# Varying a minibinder against a Vibrio outer membrane β-barrel protein

The surface this binder covered was a patch of β-strands and loops on an outer membrane β-barrel domain-containing protein from Vibrio. It combined tyrosine rings, aliphatic side chains and several charged groups.

Target sequence: MKNRSKILVPLTFGIFSSLSAYSNETTPDQNTSYDRIYVGYQALDDKYSEYNGIKIGYTNQIPNSGFLLGGEFSYNKSTNTYYDATLVDLNFNAGFDVVSLWSESEYKIVPYIKLGFGSYKEDYGNVDISDFGISRGLGIRYLGKHGLYLDASLQKQNVDVMNLTTVDIKWTGLSLGWSF

Starting binder, 67 residues: SSKIEELKVKLKKLRARMDAFEEEFAPYREEIKAEYGPGAPPPSKFYDALDSEYIKLLEEIEELENQ

Predicted starting complex, target first:
């Protein structure tokens, strides 16, 4: 209850004017590829923890289509009374710009799937428990005309527990950032 | 059978690891009680998984012993 009504994403906007310096300006050839680098802040939740994180990623639209491919790295950390948790994730994603079905707008709404690798750790002071595994998920991403980046996602990872069993850890996430 | 003995060995390992987890959380008993209620187990995804496997093995052993 208490964590879902609070989004502690710092709304720190970098230098907005520098977005055009990276040359995302429109060219006469409307069939050229769309590509962007994005950075953002991420809030993740799982059963026992709230995470704050940062991400950096890249997305590219396949020429003459609505399909986008991408890659993303995130670092997410939680502290609670009982342990610290850290998730480091590297994923690859594929999605489709649904706005392209009815408009040639400069903004995009992109449902996507993702597949990646996650390093997950819980630190109990005297003992660290960690694992590395395949992560998978899905989400929806907004890419604004002027660079606004918003994302909502679900992802999970199967984690080995001391060679005795496994657990599926599930995260829900919200992200806010900027694309260039 | 040797299957039952294998499962009992794993059960013992699970119990030992779960006991170690419970000991790590012992200093937080009042906080856990306040947040999750009296008698709540360690609030860890790892403990949850160990406990679920423990219960599954108990049920499997019981089923094999009753055939």
């Amino acid at each position: 209850m208490k964590n879902r009504s609070k989004i502690l994403v710092p709304l720190t906007f970098g230098i907005f004017s520098s977005l055009s310096a990276y040359s995302n300006e429109t060219t006469p050839d409307q069939n050229t590829s769309y590509d962007r680098i994005y950075v953002g802040y991420q809030a993740l939740d799982d059963k026992y923890s709230e995470y704050n994180g940062i991400k950096i990623g890249y997305t590219n639209q396949i020429p003459n289509s609505g399909f986008l491919l991408g890659g993303e790295f995130s670092y997410n950390k939680s502290t609670n009374t009982y342990y610290d948790a850290t998730l480091v994730d590297l994923n690859f994603n594929a999605g489709f710009d649904v706005v392209s079905l009815w408009s040639e707008s400069e903004y995009k709404i992109v449902p996507y799937i993702k597949l990646g690798f996650g390093s997950y750790k819980e630190d109990y002071g005297n003992v660290d428990i960690s694992d590395f595994g395949i992560s998978r998920g899905l989400g929806i991403r907004y890419l604004g005309k002027h660079g606004l980046y918003l994302d909502a996602s679900l992802q999970k990872q199967n984690v080995d527990v001391m060679n005795l069993t496994t657990v599926d850890i599930k995260w829900t996430g919200l992200s806010l950032g900027w694309s260039f | 059978s040797s299957k039952i003995e294998e499962l009992k060995v794993k059960l013992k390992k699970l119990r030992a690891r779960m006991d170690a987890f419970e000991e790590e959380f012992a200093p937080y008993r009042e906080e856990i009680k306040a947040e999750y209620g009296p008698g709540a187990p360690p609030p860890s995804k790892f403990y949850d998984a160990l406990d679920s496997e423990y219960i599954k093995l108990l049920e499997e052993i019981e089923e094999l012993e009753n055939q």

All structures and binding effects here were model predictions, and experiments might disagree.

At the start, binder helix 1 lay along target Leu164, Met162, Ile129 and Tyr124. Helix 2 and the following loop met target Tyr48 and Tyr82, while helix 3 reached target Asp46, Tyr120, Glu122 and several valines.

1. In silico, Phe21Met/Lys45Asn raised affinity over the start, and this variant became the running best. In helix 3, Lys45 had formed salt bridges with target Asp46 and Glu122. Asn45 instead hydrogen-bonded to target Asp46, kept the bond to Tyr120 and made a backbone hydrogen bond with Glu122. Met21 retained only target Ile129 of the ring's three partners. A short, neutral amide may suit this polar site, although neither change was tested alone.

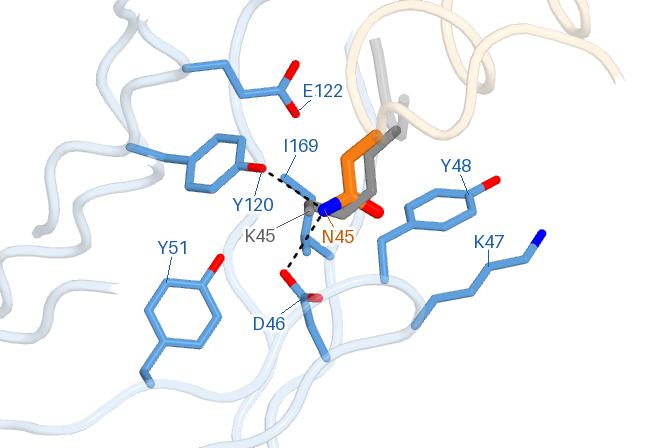
Lys45Asn near target Asp46, Tyr120 and Glu122, with the old side chain gray, the new one orange and target residues blue. Each close-up shows one of several predicted models, with close polar atoms joined by dashes; the text counts only contacts that most of the models share.

2. Introducing Lys13Leu/Phe46Lys greatly decreased predicted affinity. Lys13 had rested against target Leu164, and Phe46 against target Tyr120, Glu122, Ile129 and Val161. The variant could not be placed reliably, so the cost of burying a charge among those mostly hydrophobic neighbours remained an inference.

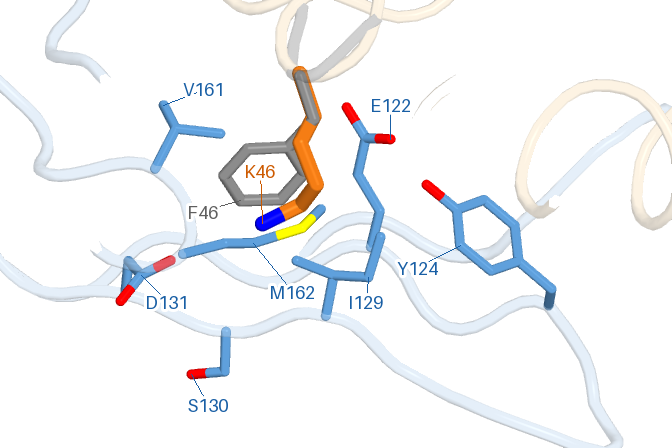
Phe46Lys laid onto the earlier design's pose, near target Glu122, Ile129 and Val161.

3. The computed affinity of Ile32Thr/Glu35His/Ser44Phe came out far behind the running best. Thr32 still touched target Tyr82, but His35 lost the hydrogen bond to it. In the binder loop, Phe44 traded serine's hydrogen bond to target Glu122 for packing against target Tyr83, Glu122 and Tyr124. Either lost bond could have mattered.

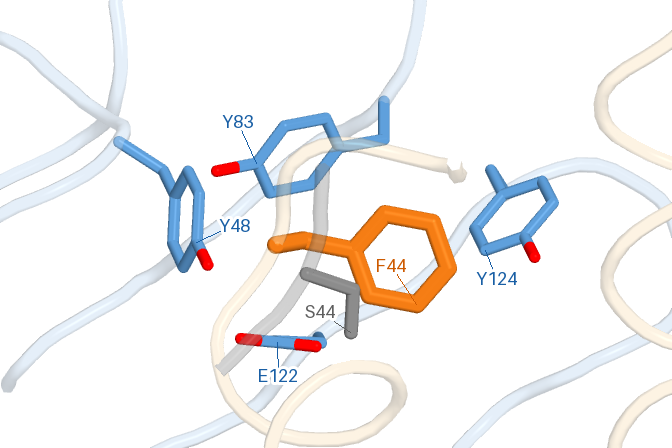
Ser44Phe beside target Tyr83, Glu122 and Tyr124.

4. In silico, Ile32Glu/Asn45Phe lowered affinity sharply. Glu32 no longer lay against target Tyr82. Phe45 reached target Val159 and Val167 but could not make asparagine's side-chain hydrogen bonds to target Asp46 and Tyr120. The added hydrophobic contact apparently did not repay these losses.

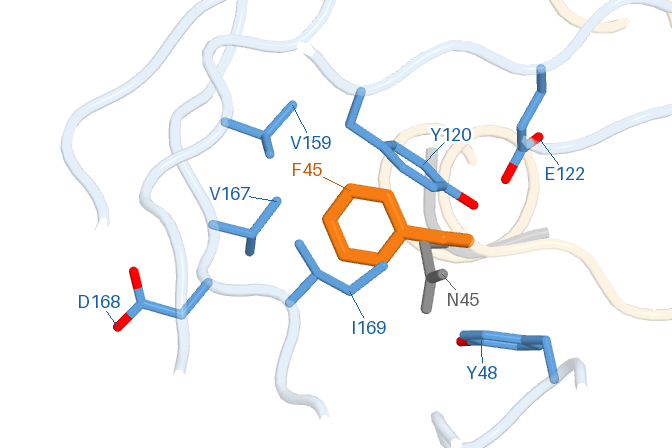
Asn45Phe among target Tyr48, Tyr120, Val159 and Val167.

5. Introducing Met21Gln/Ser44Trp decreased predicted affinity steeply, leaving no trustworthy pose. Met21 had touched target Ile129, and Ser44 had hydrogen-bonded to target Glu122. A polar glutamine beside isoleucine and an oversized ring in the loop were both plausible causes.

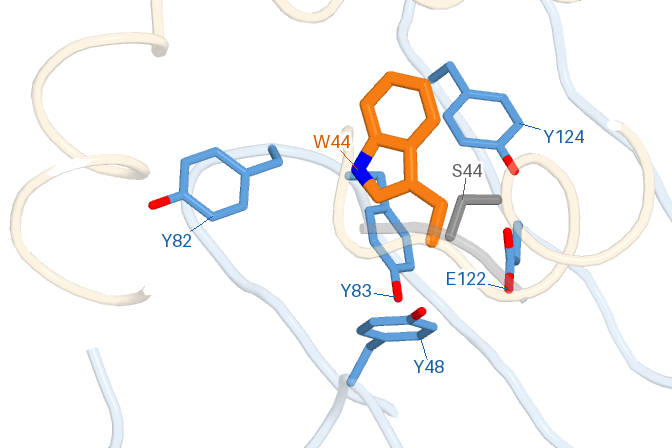
Ser44Trp with target Tyr82, Tyr83, Glu122 and Tyr124.

6. Set against the running best, Phe25Met/Asn45Tyr/Phe46Ile came out behind in modelled affinity. Met25 lost contact with target Tyr82, while Ile46 kept phenylalanine's partners. Tyr45 hydrogen-bonded to the backbone of target Lys47 instead of to target Asp46 and Tyr120, perhaps because its hydroxyl reached too far for the original partners.

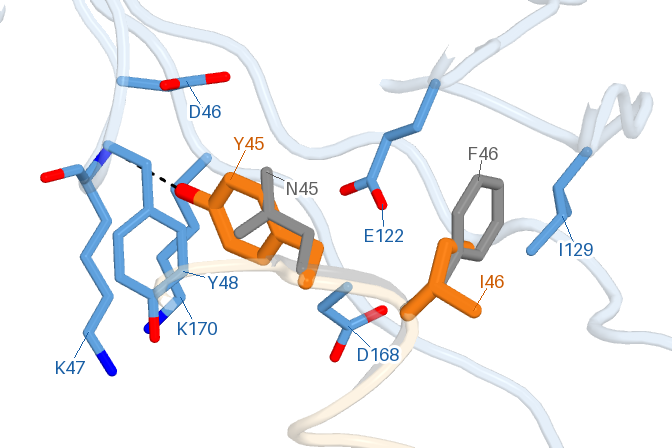
Asn45Tyr/Phe46Ile near target Asp46, Lys47, Glu122 and Ile129.

7. In silico, Tyr28Ile/Pro43Trp lowered affinity substantially. Of these two loop residues, Ile28 lost target Thr81, and Trp43 lost target Tyr82 while keeping the backbone hydrogen bond to target Tyr83. Proline restricts the backbone, so replacing it may have loosened the loop's fit among the tyrosines.

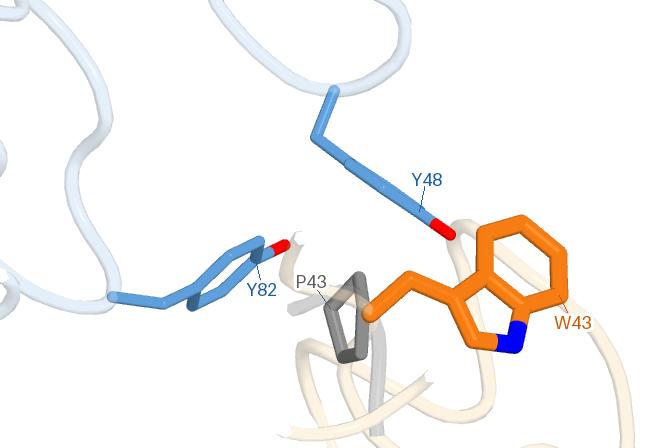
Pro43Trp beside target Tyr48 and Tyr82.

8. Introducing Ser44Ala/Phe46Thr left predicted affinity about unchanged, and the pair was not carried forward. Ala44 touched target Tyr83 but gave up the hydrogen bond to target Glu122. Thr46 bonded to target Glu122 and Tyr124 and still met target Ile129 and Val161. One hydroxyl may have compensated for the loss of another.

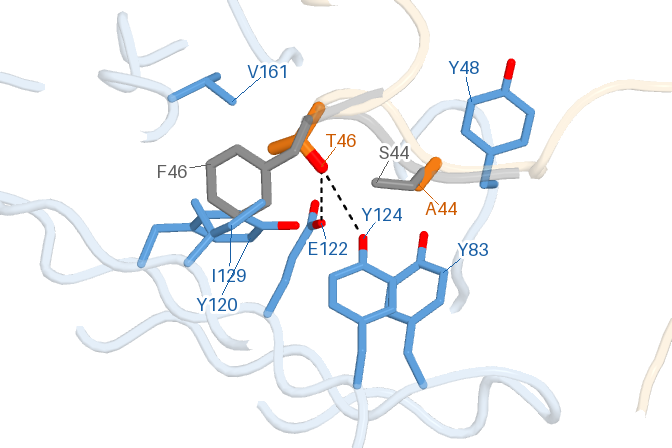
Ser44Ala/Phe46Thr near target Tyr83, Glu122 and Tyr124.

9. The computed affinity of Met21Ile/Tyr28Phe came out ahead, making it the running best. Ile21 kept target Ile129 and added target Tyr124, while Phe28 kept target Tyr82 and released target Thr81. Binder Glu24 also gained hydrogen bonds to target Asn126. The branched isoleucine may have seated helix 1 better, though either change could have contributed.

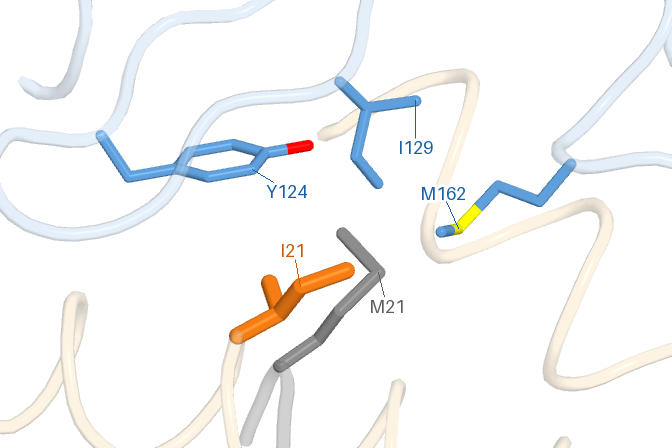
Met21Ile beside target Tyr124, Ile129 and Met162.

10. In silico, Ala34His/Ser44Tyr lowered affinity greatly. Position 34 made no lasting target contact before or after. Tyr44 lay against the target's loop tyrosines but lost serine's hydrogen bonds to target Glu122 and Tyr124. Binder Phe25 also parted from target Tyr83 and Tyr124, suggesting that the new ring crowded it out.

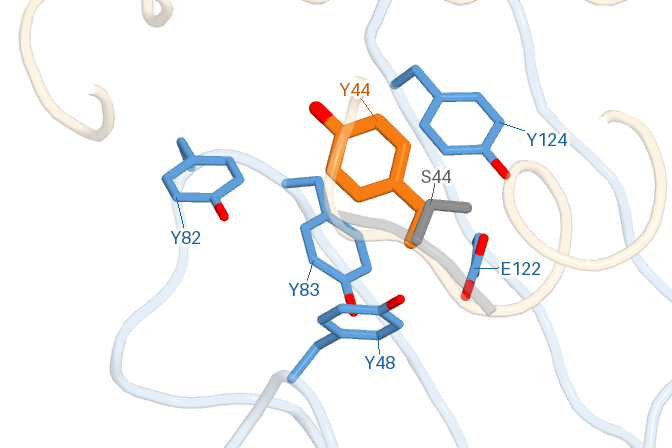
Ser44Tyr among target Tyr82, Tyr83, Glu122 and Tyr124.

11. Introducing Ala20Asp/Asn45Thr decreased predicted affinity. Ala20 had only grazed target Val127, and Asp20 found no steady partner. Thr45 kept the backbone hydrogen bond with target Glu122 but lost the bonds to target Asp46 and Tyr120. Polarity alone seemed insufficient without asparagine's reach and geometry.

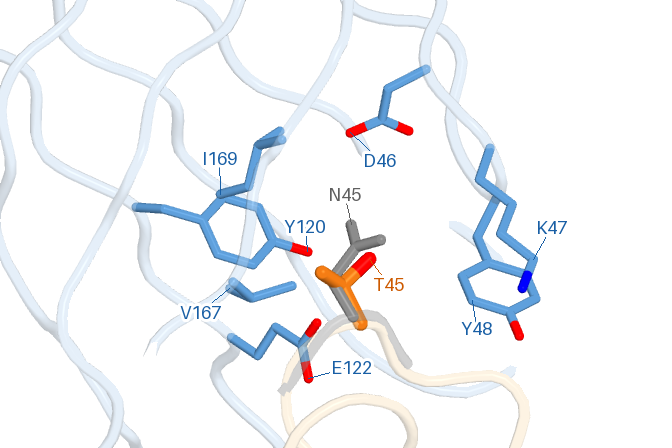
Asn45Thr near target Asp46, Tyr120 and Val167.

12. In modelled affinity, Arg17Val/Ile21Val/Phe25Leu came out ahead and became the running best. Along helix 1, Val17 kept target Met162, Val21 kept target Tyr124 but lost Ile129, and Leu25 kept target Tyr82, Tyr83 and Tyr124. Smaller aliphatic side chains may have fitted more comfortably, but the contacts did not clearly explain the gain.

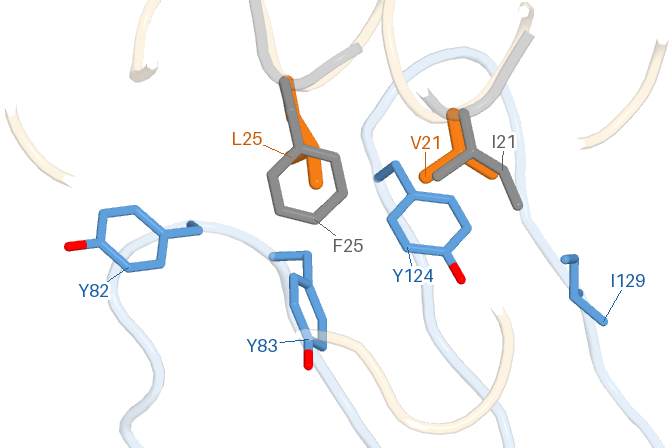
Ile21Val/Phe25Leu with target Tyr82, Tyr83, Tyr124 and Ile129.

13. In silico, Tyr36Glu/Leu50Gln lowered affinity sharply. In helix 2, Glu36 lost the contact that the ring had made with target Tyr48. In helix 3, Gln50 still touched target Val161, but now offered an amide to a nonpolar partner. Both changes plausibly weakened hydrophobic packing.

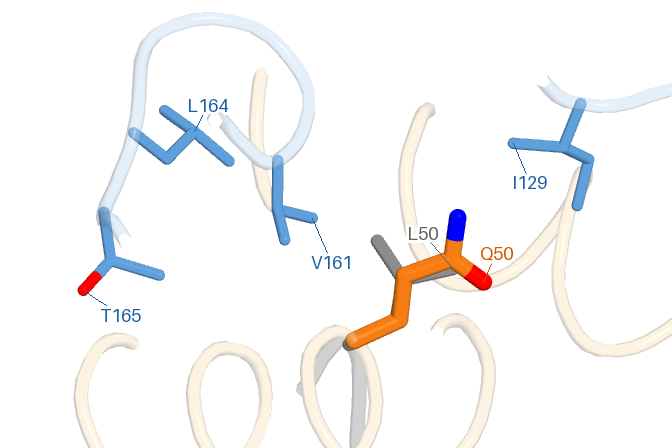
Leu50Gln near target Val161, Leu164 and Thr165.

14. Introducing Pro43Asp/Ser44Thr greatly decreased predicted affinity. Thr44 preserved serine's contacts, whereas Asp43 lost both the packing against target Tyr82 and the backbone hydrogen bond to target Tyr83. That made the missing proline the likelier cause, without ruling out threonine's extra methyl.

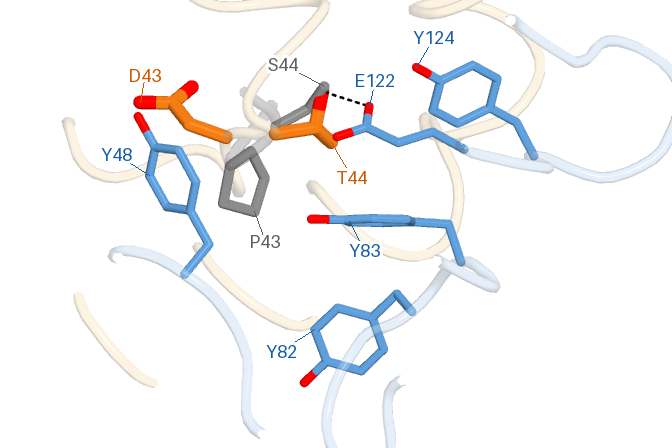
Pro43Asp/Ser44Thr beside target Tyr48, Tyr82, Tyr83 and Glu122.

15. The computed affinity of Glu24Phe/Pro43Ile fell far behind the running best. In helix 1, Phe24 met target Tyr83, Tyr124 and Gly125 but forfeited the hydrogen bond to the backbone of target Asn126. Ile43 only brushed target Tyr48 and Tyr83, suggesting that hydrophobicity could not substitute for proline's shape.

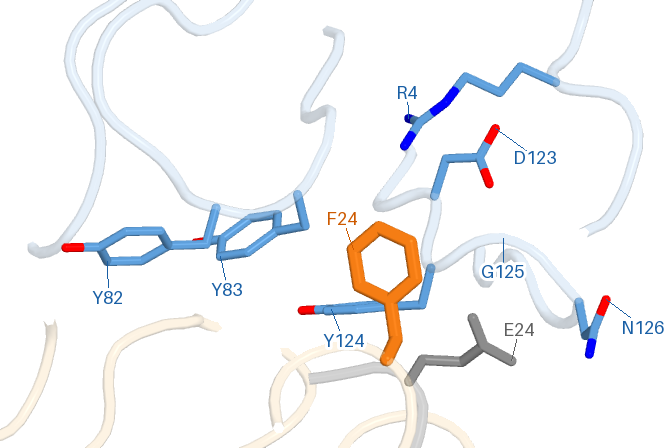
Glu24Phe near target Tyr83, Tyr124, Gly125 and Asn126.

16. In silico, Lys10His/Phe28Tyr lowered affinity. His10 kept lysine's contacts with target Leu164, and Tyr28 regained target Thr81, but binder Glu24 lost its bond to target Asn126. Together with variant 9, this hinted that position 28 did better without a hydroxyl, although neither comparison isolated it.

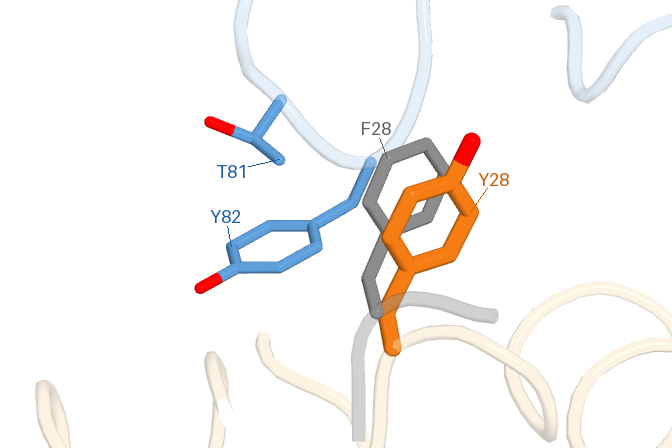
Phe28Tyr beside target Thr81 and Tyr82.

17. Introducing Glu31Gln/Ser44Tyr decreased predicted affinity steeply. In helix 2, Gln31 lost a backbone hydrogen bond with target Tyr82. Tyr44 again exchanged the bond to target Glu122 for aromatic packing, and binder Asp48 lost its salt bridge to target Lys47. Bulk in the loop may have disturbed the surrounding interface.

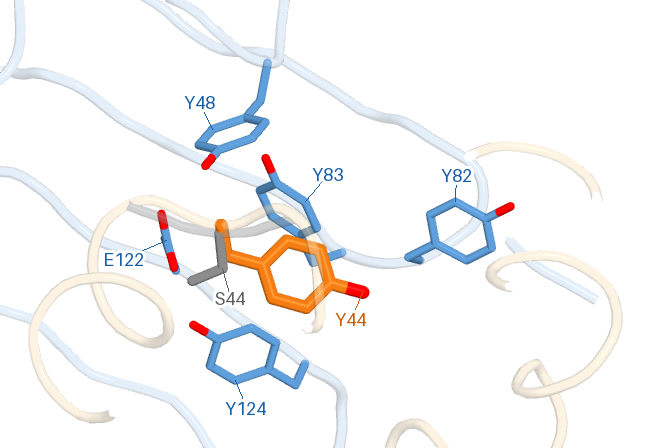
Ser44Tyr with target Tyr82, Tyr83, Glu122 and Tyr124.

18. Set against the running best, Glu24Ile/Asp48Ala/Leu50Pro came out far behind in modelled affinity. Ile24 lost the bond to target Asn126, and Ala48 lost both the salt bridge to target Lys47 and the hydrogen bond to target Tyr48. Pro50 met target Val167 instead of Val161 and, lacking a backbone NH, may have distorted helix 3.

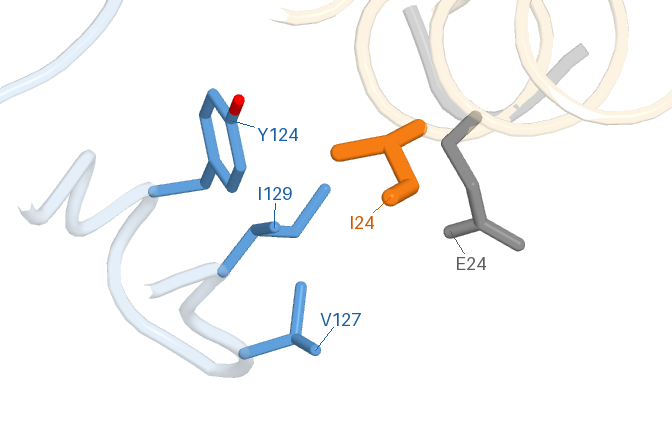
Glu24Ile near target Tyr124, Val127 and Ile129, with the old binder laid onto the new pose.

The best design overall was variant 12, which differed from the start by Arg17Val/Phe21Val/Phe25Leu/Tyr28Phe/Lys45Asn. Its predicted affinity was far better than the start's, and its interface was modelled with confidence.

Final sequence: SSKIEELKVKLKKLRAVMDAVEEELAPFREEIKAEYGPGAPPPSNFYDALDSEYIKLLEEIEELENQ

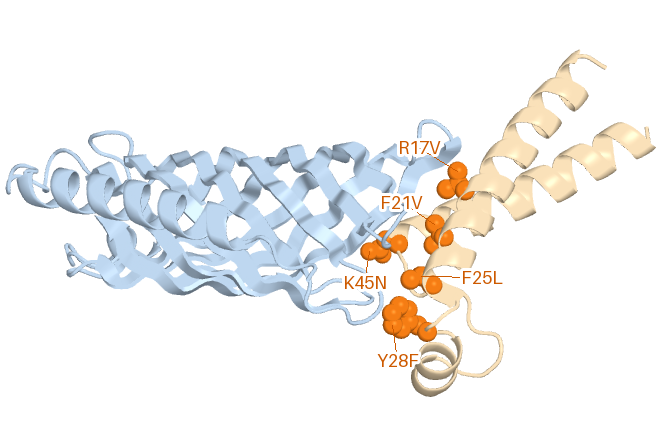
The final complex, with the target pale blue, the binder pale orange and side chains that differ from the start as orange spheres.

The predictions favored compact aliphatic side chains at binder positions 17, 21 and 25, facing target Met162 and the loop tyrosines, and Phe28 against target Tyr82. They also favored Pro43 in the loop, a small residue such as serine at 44, and Asn45 bonding to target Asp46 and Tyr120. Binder Phe46 covered the target's strands, although threonine was tolerated alongside Ala44. Binder Ile32, Tyr36 and Leu50 supplied hydrophobic packing, while Glu24, Glu35 and Asp48 supplied polar bonds.

Because changes always came in groups, these preferences remained inferences. The predictions argued against rings at binder positions 44 and 45, replacing Pro43, charges at 32, 36 or 46, proline within helix 3, and trading established hydrogen bonds for bulk.